# Exploring a nanobody interface with an HSF-type DNA-binding domain

The target is an HSF-type DNA-binding domain-containing protein from Brassicaceae: MLQFNSDLYGVLEDPSLESIISWSKSNKSFVIWDPKELIDRGILAQYCYQDLPMLFRFLRLHGFTKVKGSRHLEFGHKKYFARGHPELMEKLQLEVAEKIKKKA

Starting nanobody, numbered sequentially along the chain: QVQLVESGGGLVQAGDSLRLSCAASGLLSSFNSLGWFRQAPGREREFVASIRVSDGKTYGTDSVKGRFAISRDNAKNTMYLQMNSLKPEDTAVYYCAAMKLDDLGYTTPYWGQGTQVTVSS

The two are predicted to dock like this:
Amino acid sequence: MLQFNSDLYGVLEDPSLESIISWSKSNKSFVIWDPKELIDRGILAQYCYQDLPMLFRFLRLHGFTKVKGSRHLEFGHKKYFARGHPELMEKLQLEVAEKIKKKA
Amino acid sequence: QVQLVESGGGLVQAGDSLRLSCAASGLLSSFNSLGWFRQAPGREREFVASIRVSDGKTYGTDSVKGRFAISRDNAKNTMYLQMNSLKPEDTAVYYCAAMKLDDLGYTTPYWGQGTQVTVSS
């Protein structure tokens, strides 16, 4: 199963992508510095996130919110997203799955 | 509901070209993108290239960019991977896939059976 959630962490750790997308200084959020280049280089193409509206919809669905007061395109998660803690992505996936069960 | 059959694999020498075909039976219009993946012995299956169904935009992983080109022929319900300047590290089983993004943001691939590409030095 191809999962953006499991690969988001790896993308953020890749120093060659630092000018496009990276961790913020807080280590609890990430910044998309160059959204056009992120899409055009196909970094997310295998996950079908090949345009910005789709990417932003996925981020919102998974509980990512734009960081309040940031002048950058910066996203964080209240509970399950921090540098150095990749295990939190499993908890994030479980929270999304529970949300879907309740909607059914 | 979709069946995918790859063909066109074989044994070639470094520097050669090869074109893979992926014939589909079933509706491709319900999928978000079509793609090629490959798996070398002892390694995980990896993304090679994709084409977006809605507008035909293509993407390729960095290791094949400029050498491989994905395309499709809607009238024949067939997707292609043109592979130029082949290298021994391109040796793998190549799989085509139809990929569907669900409303949760998860991608589900529907795989073909694979075709072997072997590049000798």

All structures and binding outcomes here are computational predictions, not measurements.

## 1. What does a side chain do at position 105?

The nanobody changes G to M at position 105, in CDR3, where glycine's backbone hydrogen-bonds to target Y49.

Result: Predicted binding is weaker, with no reliable pose. This close backbone approach probably leaves little room for methionine. The starting design remains the reference.

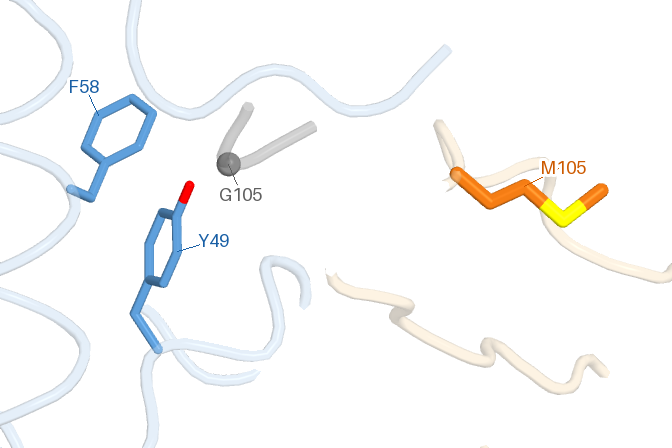
G to M at position 105, overlaid on the reference pose near target Y49 and F58, with the old residue gray, the new orange and the target blue. These views use one predicted model apiece and draw its polar contacts as dashes; only those that persist from model to model count as bonds in the text.

## 2. How do larger residues fare?

The mutations are N to F at position 32, S to Y at 33 and D to E at 103. In CDR1, N32 packs against target C48, while S33 grazes C48 and Q50. In CDR3, D103 brushes target L61.

Result: Predicted affinity decreases, and the pose becomes uncertain. Two neighboring rings may crowd the surface around target C48.

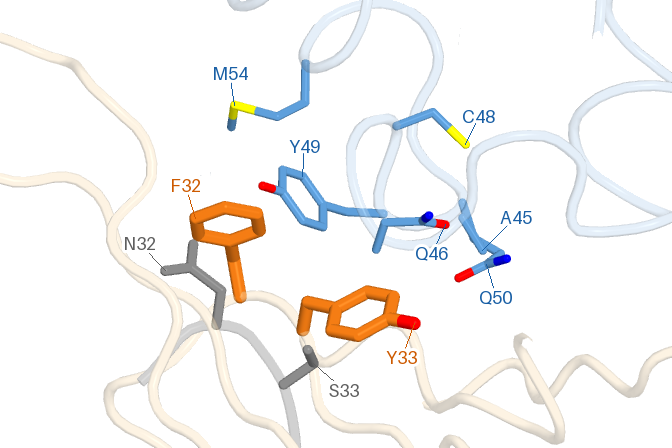
N to F at 32 and S to Y at 33, near target C48 and Q50.

## 3. What happens when CDR2's chemistry changes?

This trial combines R to E at position 52, Y to N at 59 and D to A at 103. In CDR2, R52 forms a salt bridge with target D51, Y59 packs on target G42 and A45, and both hydrogen-bond to target Q50's backbone. D103 makes little contact.

Result: Predicted binding weakens, without a dependable pose. Charge repulsion from target D51 or the missing ring could be responsible.

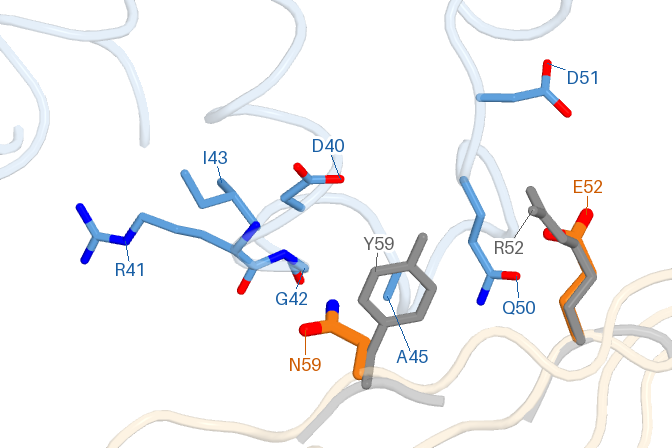
R to E at 52 and Y to N at 59, overlaid on the reference pose near target A45, Q50 and D51.

## 4. What if CDR3's tyrosines are rearranged?

The mutations are S to G at position 50, Y to L at 106 and P to Y at 109. Nanobody S50 hydrogen-bonds to target Q50, Y106 packs on target Q3 and H62, and P109 has no steady contact.

Result: Predicted affinity increases, making this the reference. L106 packs against target N5, F58 and H62. Y109 lies on target L2 and hydrogen-bonds to the backbones of L2 and Q46. Nanobody T107 gains a backbone hydrogen bond to target Q3. Together, these plausibly outweigh the bond lost at position 50.

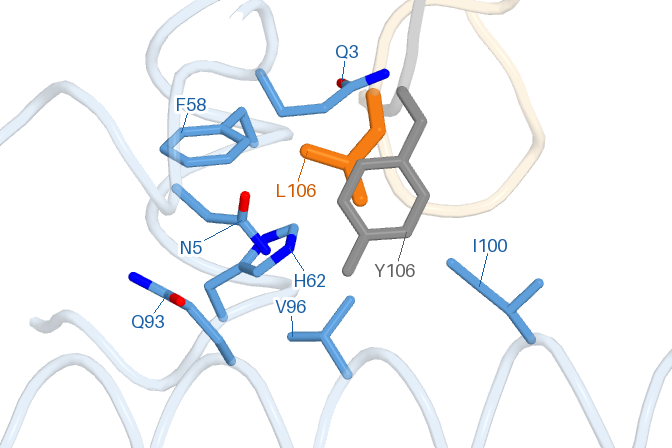
Y to L at 106, near target N5, F58 and H62.

## 5. How does charge play at position 101?

Here the mutation is L to D at position 101, where leucine packs on target C48 and Y49.

Result: Predicted binding is much weaker, and no convincing pose emerges. Aspartate likely sacrifices hydrophobic packing and is costly to strip of water.

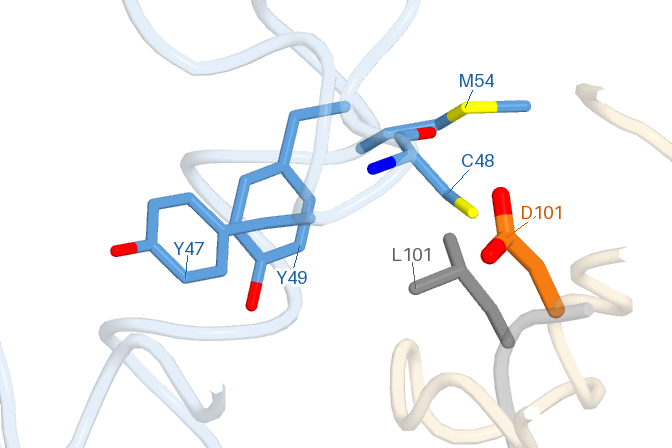
L to D at 101, overlaid on the reference pose near target C48, Y49 and M54.

## 6. Tyrosine or leucine in CDR3?

The trial makes R to S at position 52 and L to Y at both 104 and 106. R52 contacts target Q50, L104 packs on target I100, and L106 meets target N5, F58 and H62.

Result: Predicted affinity falls. S52 and Y104 keep their partners, and framework D62 gains a salt bridge to target R41. Y106, however, trades target N5 and F58 for L2 and I100, which may be the poorer fit.

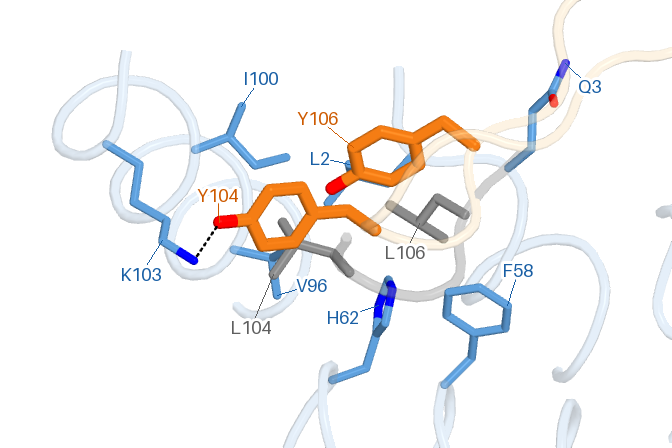
L to Y at 104 and 106, near target F58, H62 and I100.

## 7. What do smaller side chains do in CDR1 and CDR2?

The mutations are L to V at position 34 and R to S at 52. L34 has no steady target contact, while R52 packs on target Q50 and hydrogen-bonds to its backbone.

Result: Predicted binding is stronger, and this becomes the reference. S52 still touches target Q50, V34 stays off the interface, and nanobody D62 pairs with target R41. That salt bridge also appeared in trial 6, so the contacts alone do not explain the gain.

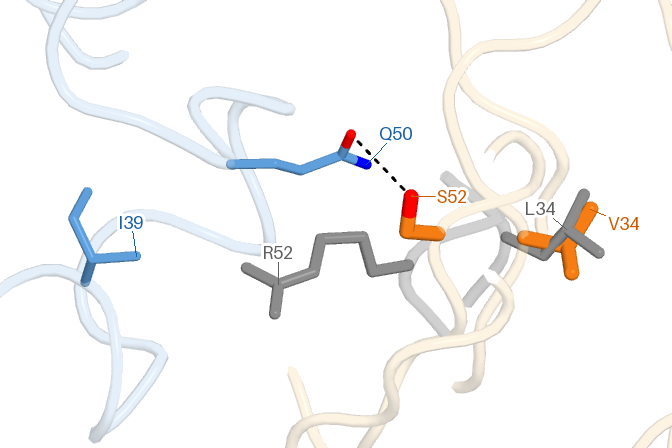
L to V at 34 and R to S at 52, with target I39 and Q50.

## 8. What comes of redistributing the rings?

This trial combines Y to T at position 59, K to Y at 100 and Y to W at 109. Y59 packs on target G42 and A45, K100 skims target C48, and Y109 bonds to the target backbone at L2 and Q46.

Result: Predicted affinity drops sharply, leaving the pose unresolved. Removing two interface tyrosines is a plausible cause.

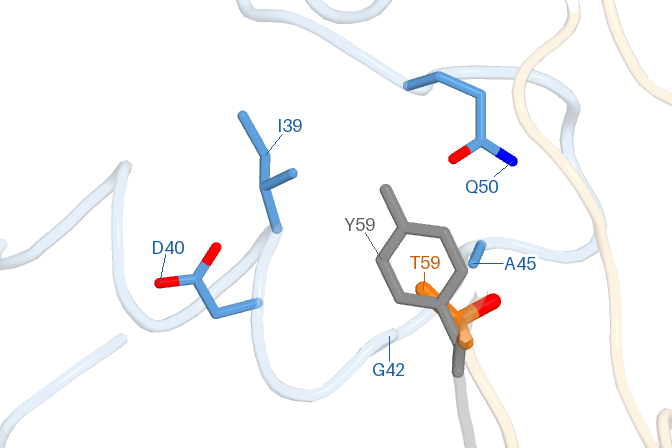
Y to T at 59, near target G42 and A45.

## 9. How does CDR3 respond to extra bulk?

The mutations are K to R at position 100 and L to W at 104. K100 makes little contact. L104 packs on target V96 and I100, and its backbone hydrogen-bonds to target H62.

Result: Predicted binding is far weaker, with no trustworthy pose. Tyrosine could be accommodated at 104, but tryptophan may be too large. Arginine could also contribute.

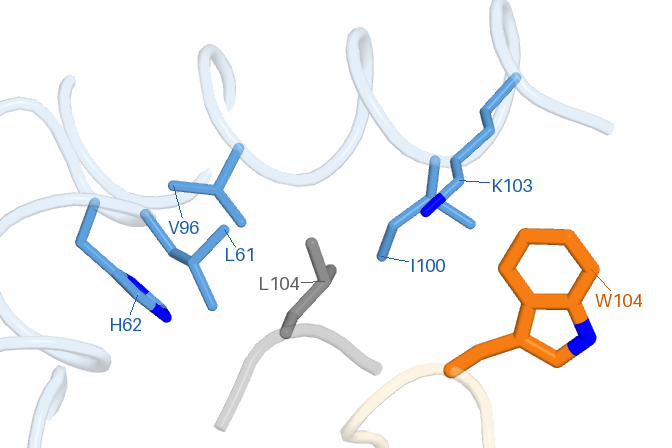
L to W at 104, overlaid on the reference pose near target H62, V96 and I100.

## 10. What do two hydroxyl groups contribute?

The nanobody changes S to A at position 33 and Y to W at 109. S33 lightly touches target A45, C48 and Q50, while Y109 bonds to target L2 and Q46.

Result: A large decrease in predicted affinity comes with an uncertain pose. Tryptophan, shared with trial 8, is the likelier cause, since it cannot reproduce tyrosine's hydrogen-bonding geometry.

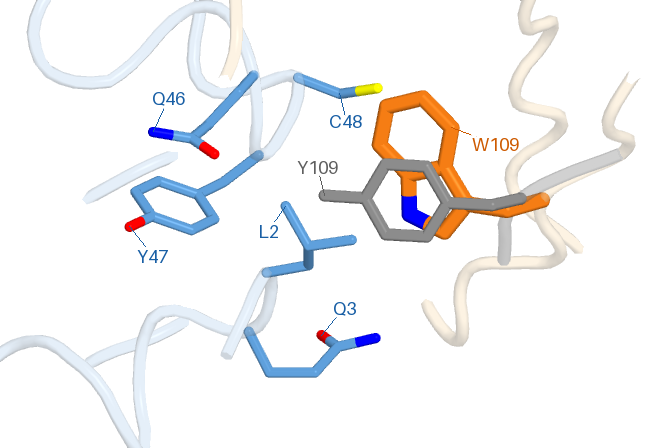
Y to W at 109, overlaid on the reference pose near target L2 and Q46.

## 11. Acid or amide at position 102?

The mutation is D to N at position 102, where aspartate only brushes target R57.

Result: Predicted affinity rises, giving a new reference. N102 makes a backbone hydrogen bond to target R57. Aspartate formed no steady salt bridge, so its charge may have offered little, and the amide may let the loop settle better.

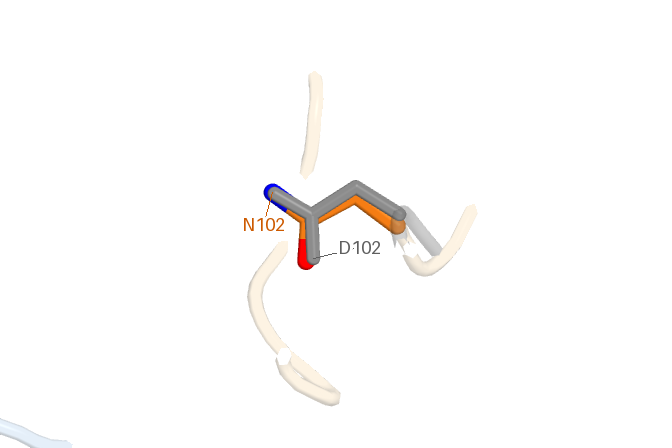
D to N at 102, with no target residue near enough to be drawn.

## 12. What happens when two small polar residues grow?

The mutations are S to H at position 52 and T to R at 107. S52 hydrogen-bonds to target Q50, and T107 to target Q3 and Y47.

Result: Predicted binding weakens greatly, and the pose shifts. R107 gains a salt bridge to target D7 but loses the Y47 hydrogen bond, and H52 merely packs on Q50. Nanobody G105 loses its bond to target Y49, and F37 leaves target L2. The new charge pair apparently cannot offset this disruption.

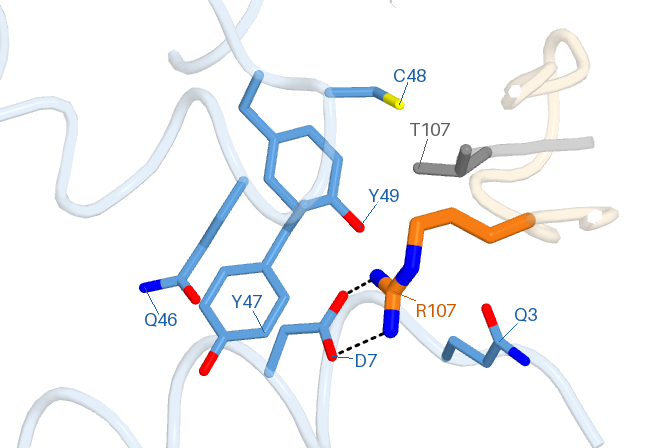
T to R at 107, near target Q3, D7 and Y47.

## 13. What if polarity moves from position 32 to 50?

The trial pairs N to V at position 32 with G to S at 50. N32 packs on target C48 and makes a backbone hydrogen bond to target Q50. Nanobody G50 has no steady contact.

Result: Predicted binding strengthens, and the reference takes both mutations. V32 keeps those contacts and adds packing on target Q50 and M54, while the restored S50 grazes target A45. Compact, hydrophobic valine probably suits this sulfur-containing patch, though it is not tested alone.

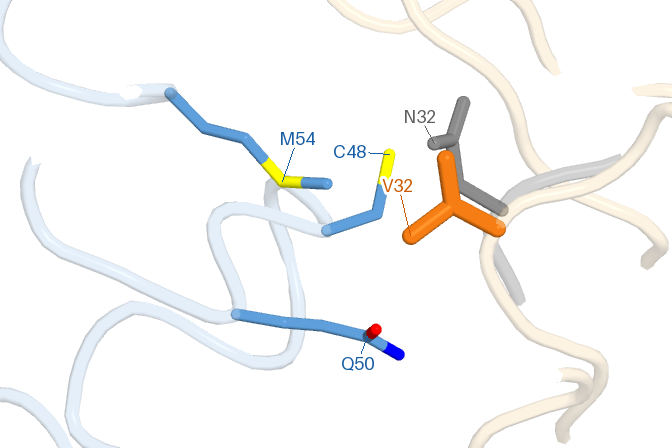
N to V at 32, near target C48, Q50 and M54.

## 14. Leucine or phenylalanine at position 106?

The mutation is L to F at position 106, where leucine packs on target N5, F58 and H62.

Result: Predicted affinity decreases. F106 keeps those partners and adds target Q3, but nanobody N102 loses its bond to target R57. The ring may nudge the loop out of place.

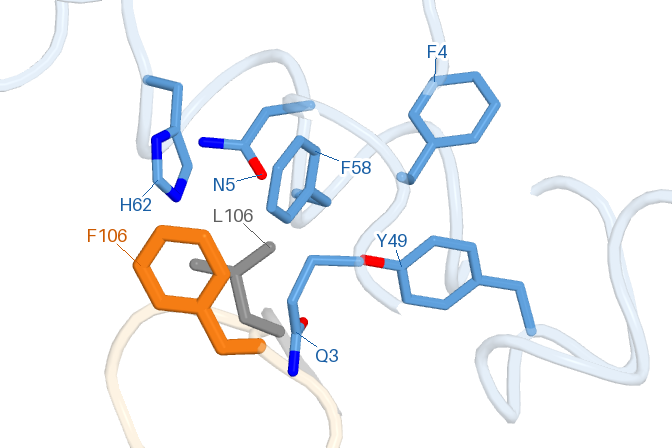
L to F at 106, near target Q3, N5, F58 and H62.

## 15. What if 106 shrinks while 109 grows?

The mutations are L to T at position 106 and Y to W at 109. L106 sits against target N5, F58 and H62, and Y109 bonds to target L2 and Q46.

Result: Predicted binding is much weaker, and the placement is unreliable. Threonine may underfill leucine's site, but every variant with W109 has fared this badly.

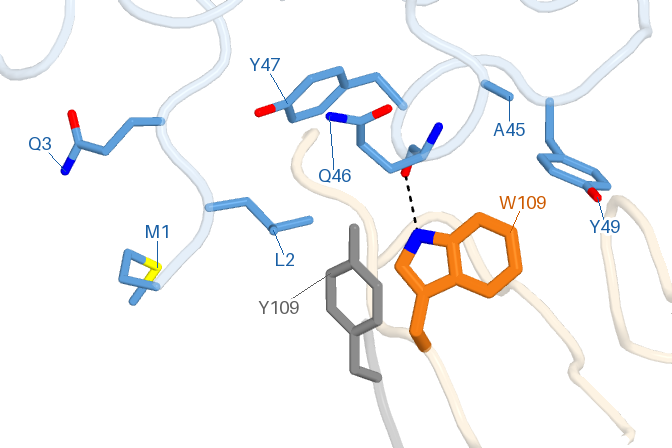
Y to W at 109, near target L2 and Q46.

## 16. How do different side chains fare at 59, 107 and 109?

This trial makes Y to N at position 59, T to I at 107 and Y to L at 109. Y59 packs on target D40, G42 and A45. T107 and Y109 hydrogen-bond to the target backbone at Y47, and at L2 and Q46, respectively.

Result: Predicted affinity falls steeply, with no credible pose. Isoleucine and leucine lack hydroxyls for those bonds, and the missing ring at 59 may add to the loss.

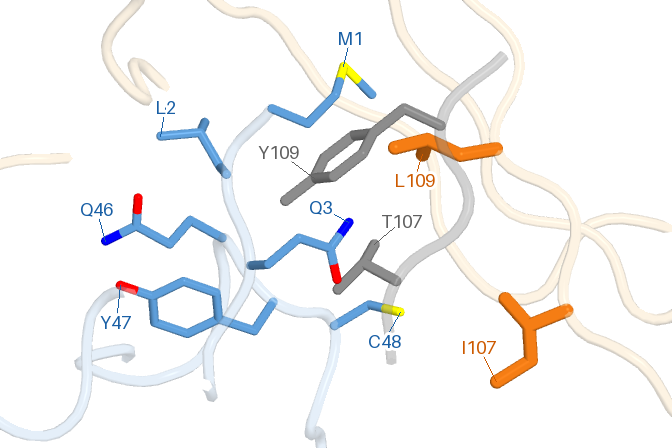
T to I at 107 and Y to L at 109, overlaid on the reference pose near target L2, Q46 and Y47.

## What this target wants from a binder

The best design comes from trial 13, with a confidently modelled interface and much stronger predicted binding than the start: QVQLVESGGGLVQAGDSLRLSCAASGLLSSFVSVGWFRQAPGREREFVASISVSDGKTYGTDSVKGRFAISRDNAKNTMYLQMNSLKPEDTAVYYCAAMKLNDLGLTTYYWGQGTQVTVSS

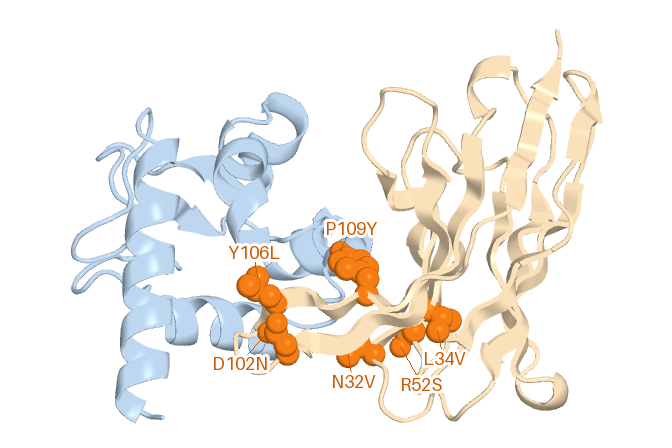
The final complex, with the target pale blue, the nanobody pale orange and side chains that differ from the start as orange spheres.

The predictions favor moderately sized hydrophobic residues on the nanobody: V32 and L101 against target C48 and M54, L104 against I100, and L106 against F58 and H62. Framework F37 and F47 add aromatic packing on target Q46, as does Y59 on G42 and A45.

They also favor hydrogen bonds involving backbone atoms: nanobody N102 to target R57, G105 to Y49, T107 to Q3 and Y47, and Y109 to L2 and Q46. Small, polar S52 suits target Q50.

Single mutations argue against methionine at 105, aspartate at 101 and phenylalanine at 106. Combined mutations suggest, less directly, avoiding tryptophan at 104 or 109 and the replacement of Y59 or T107.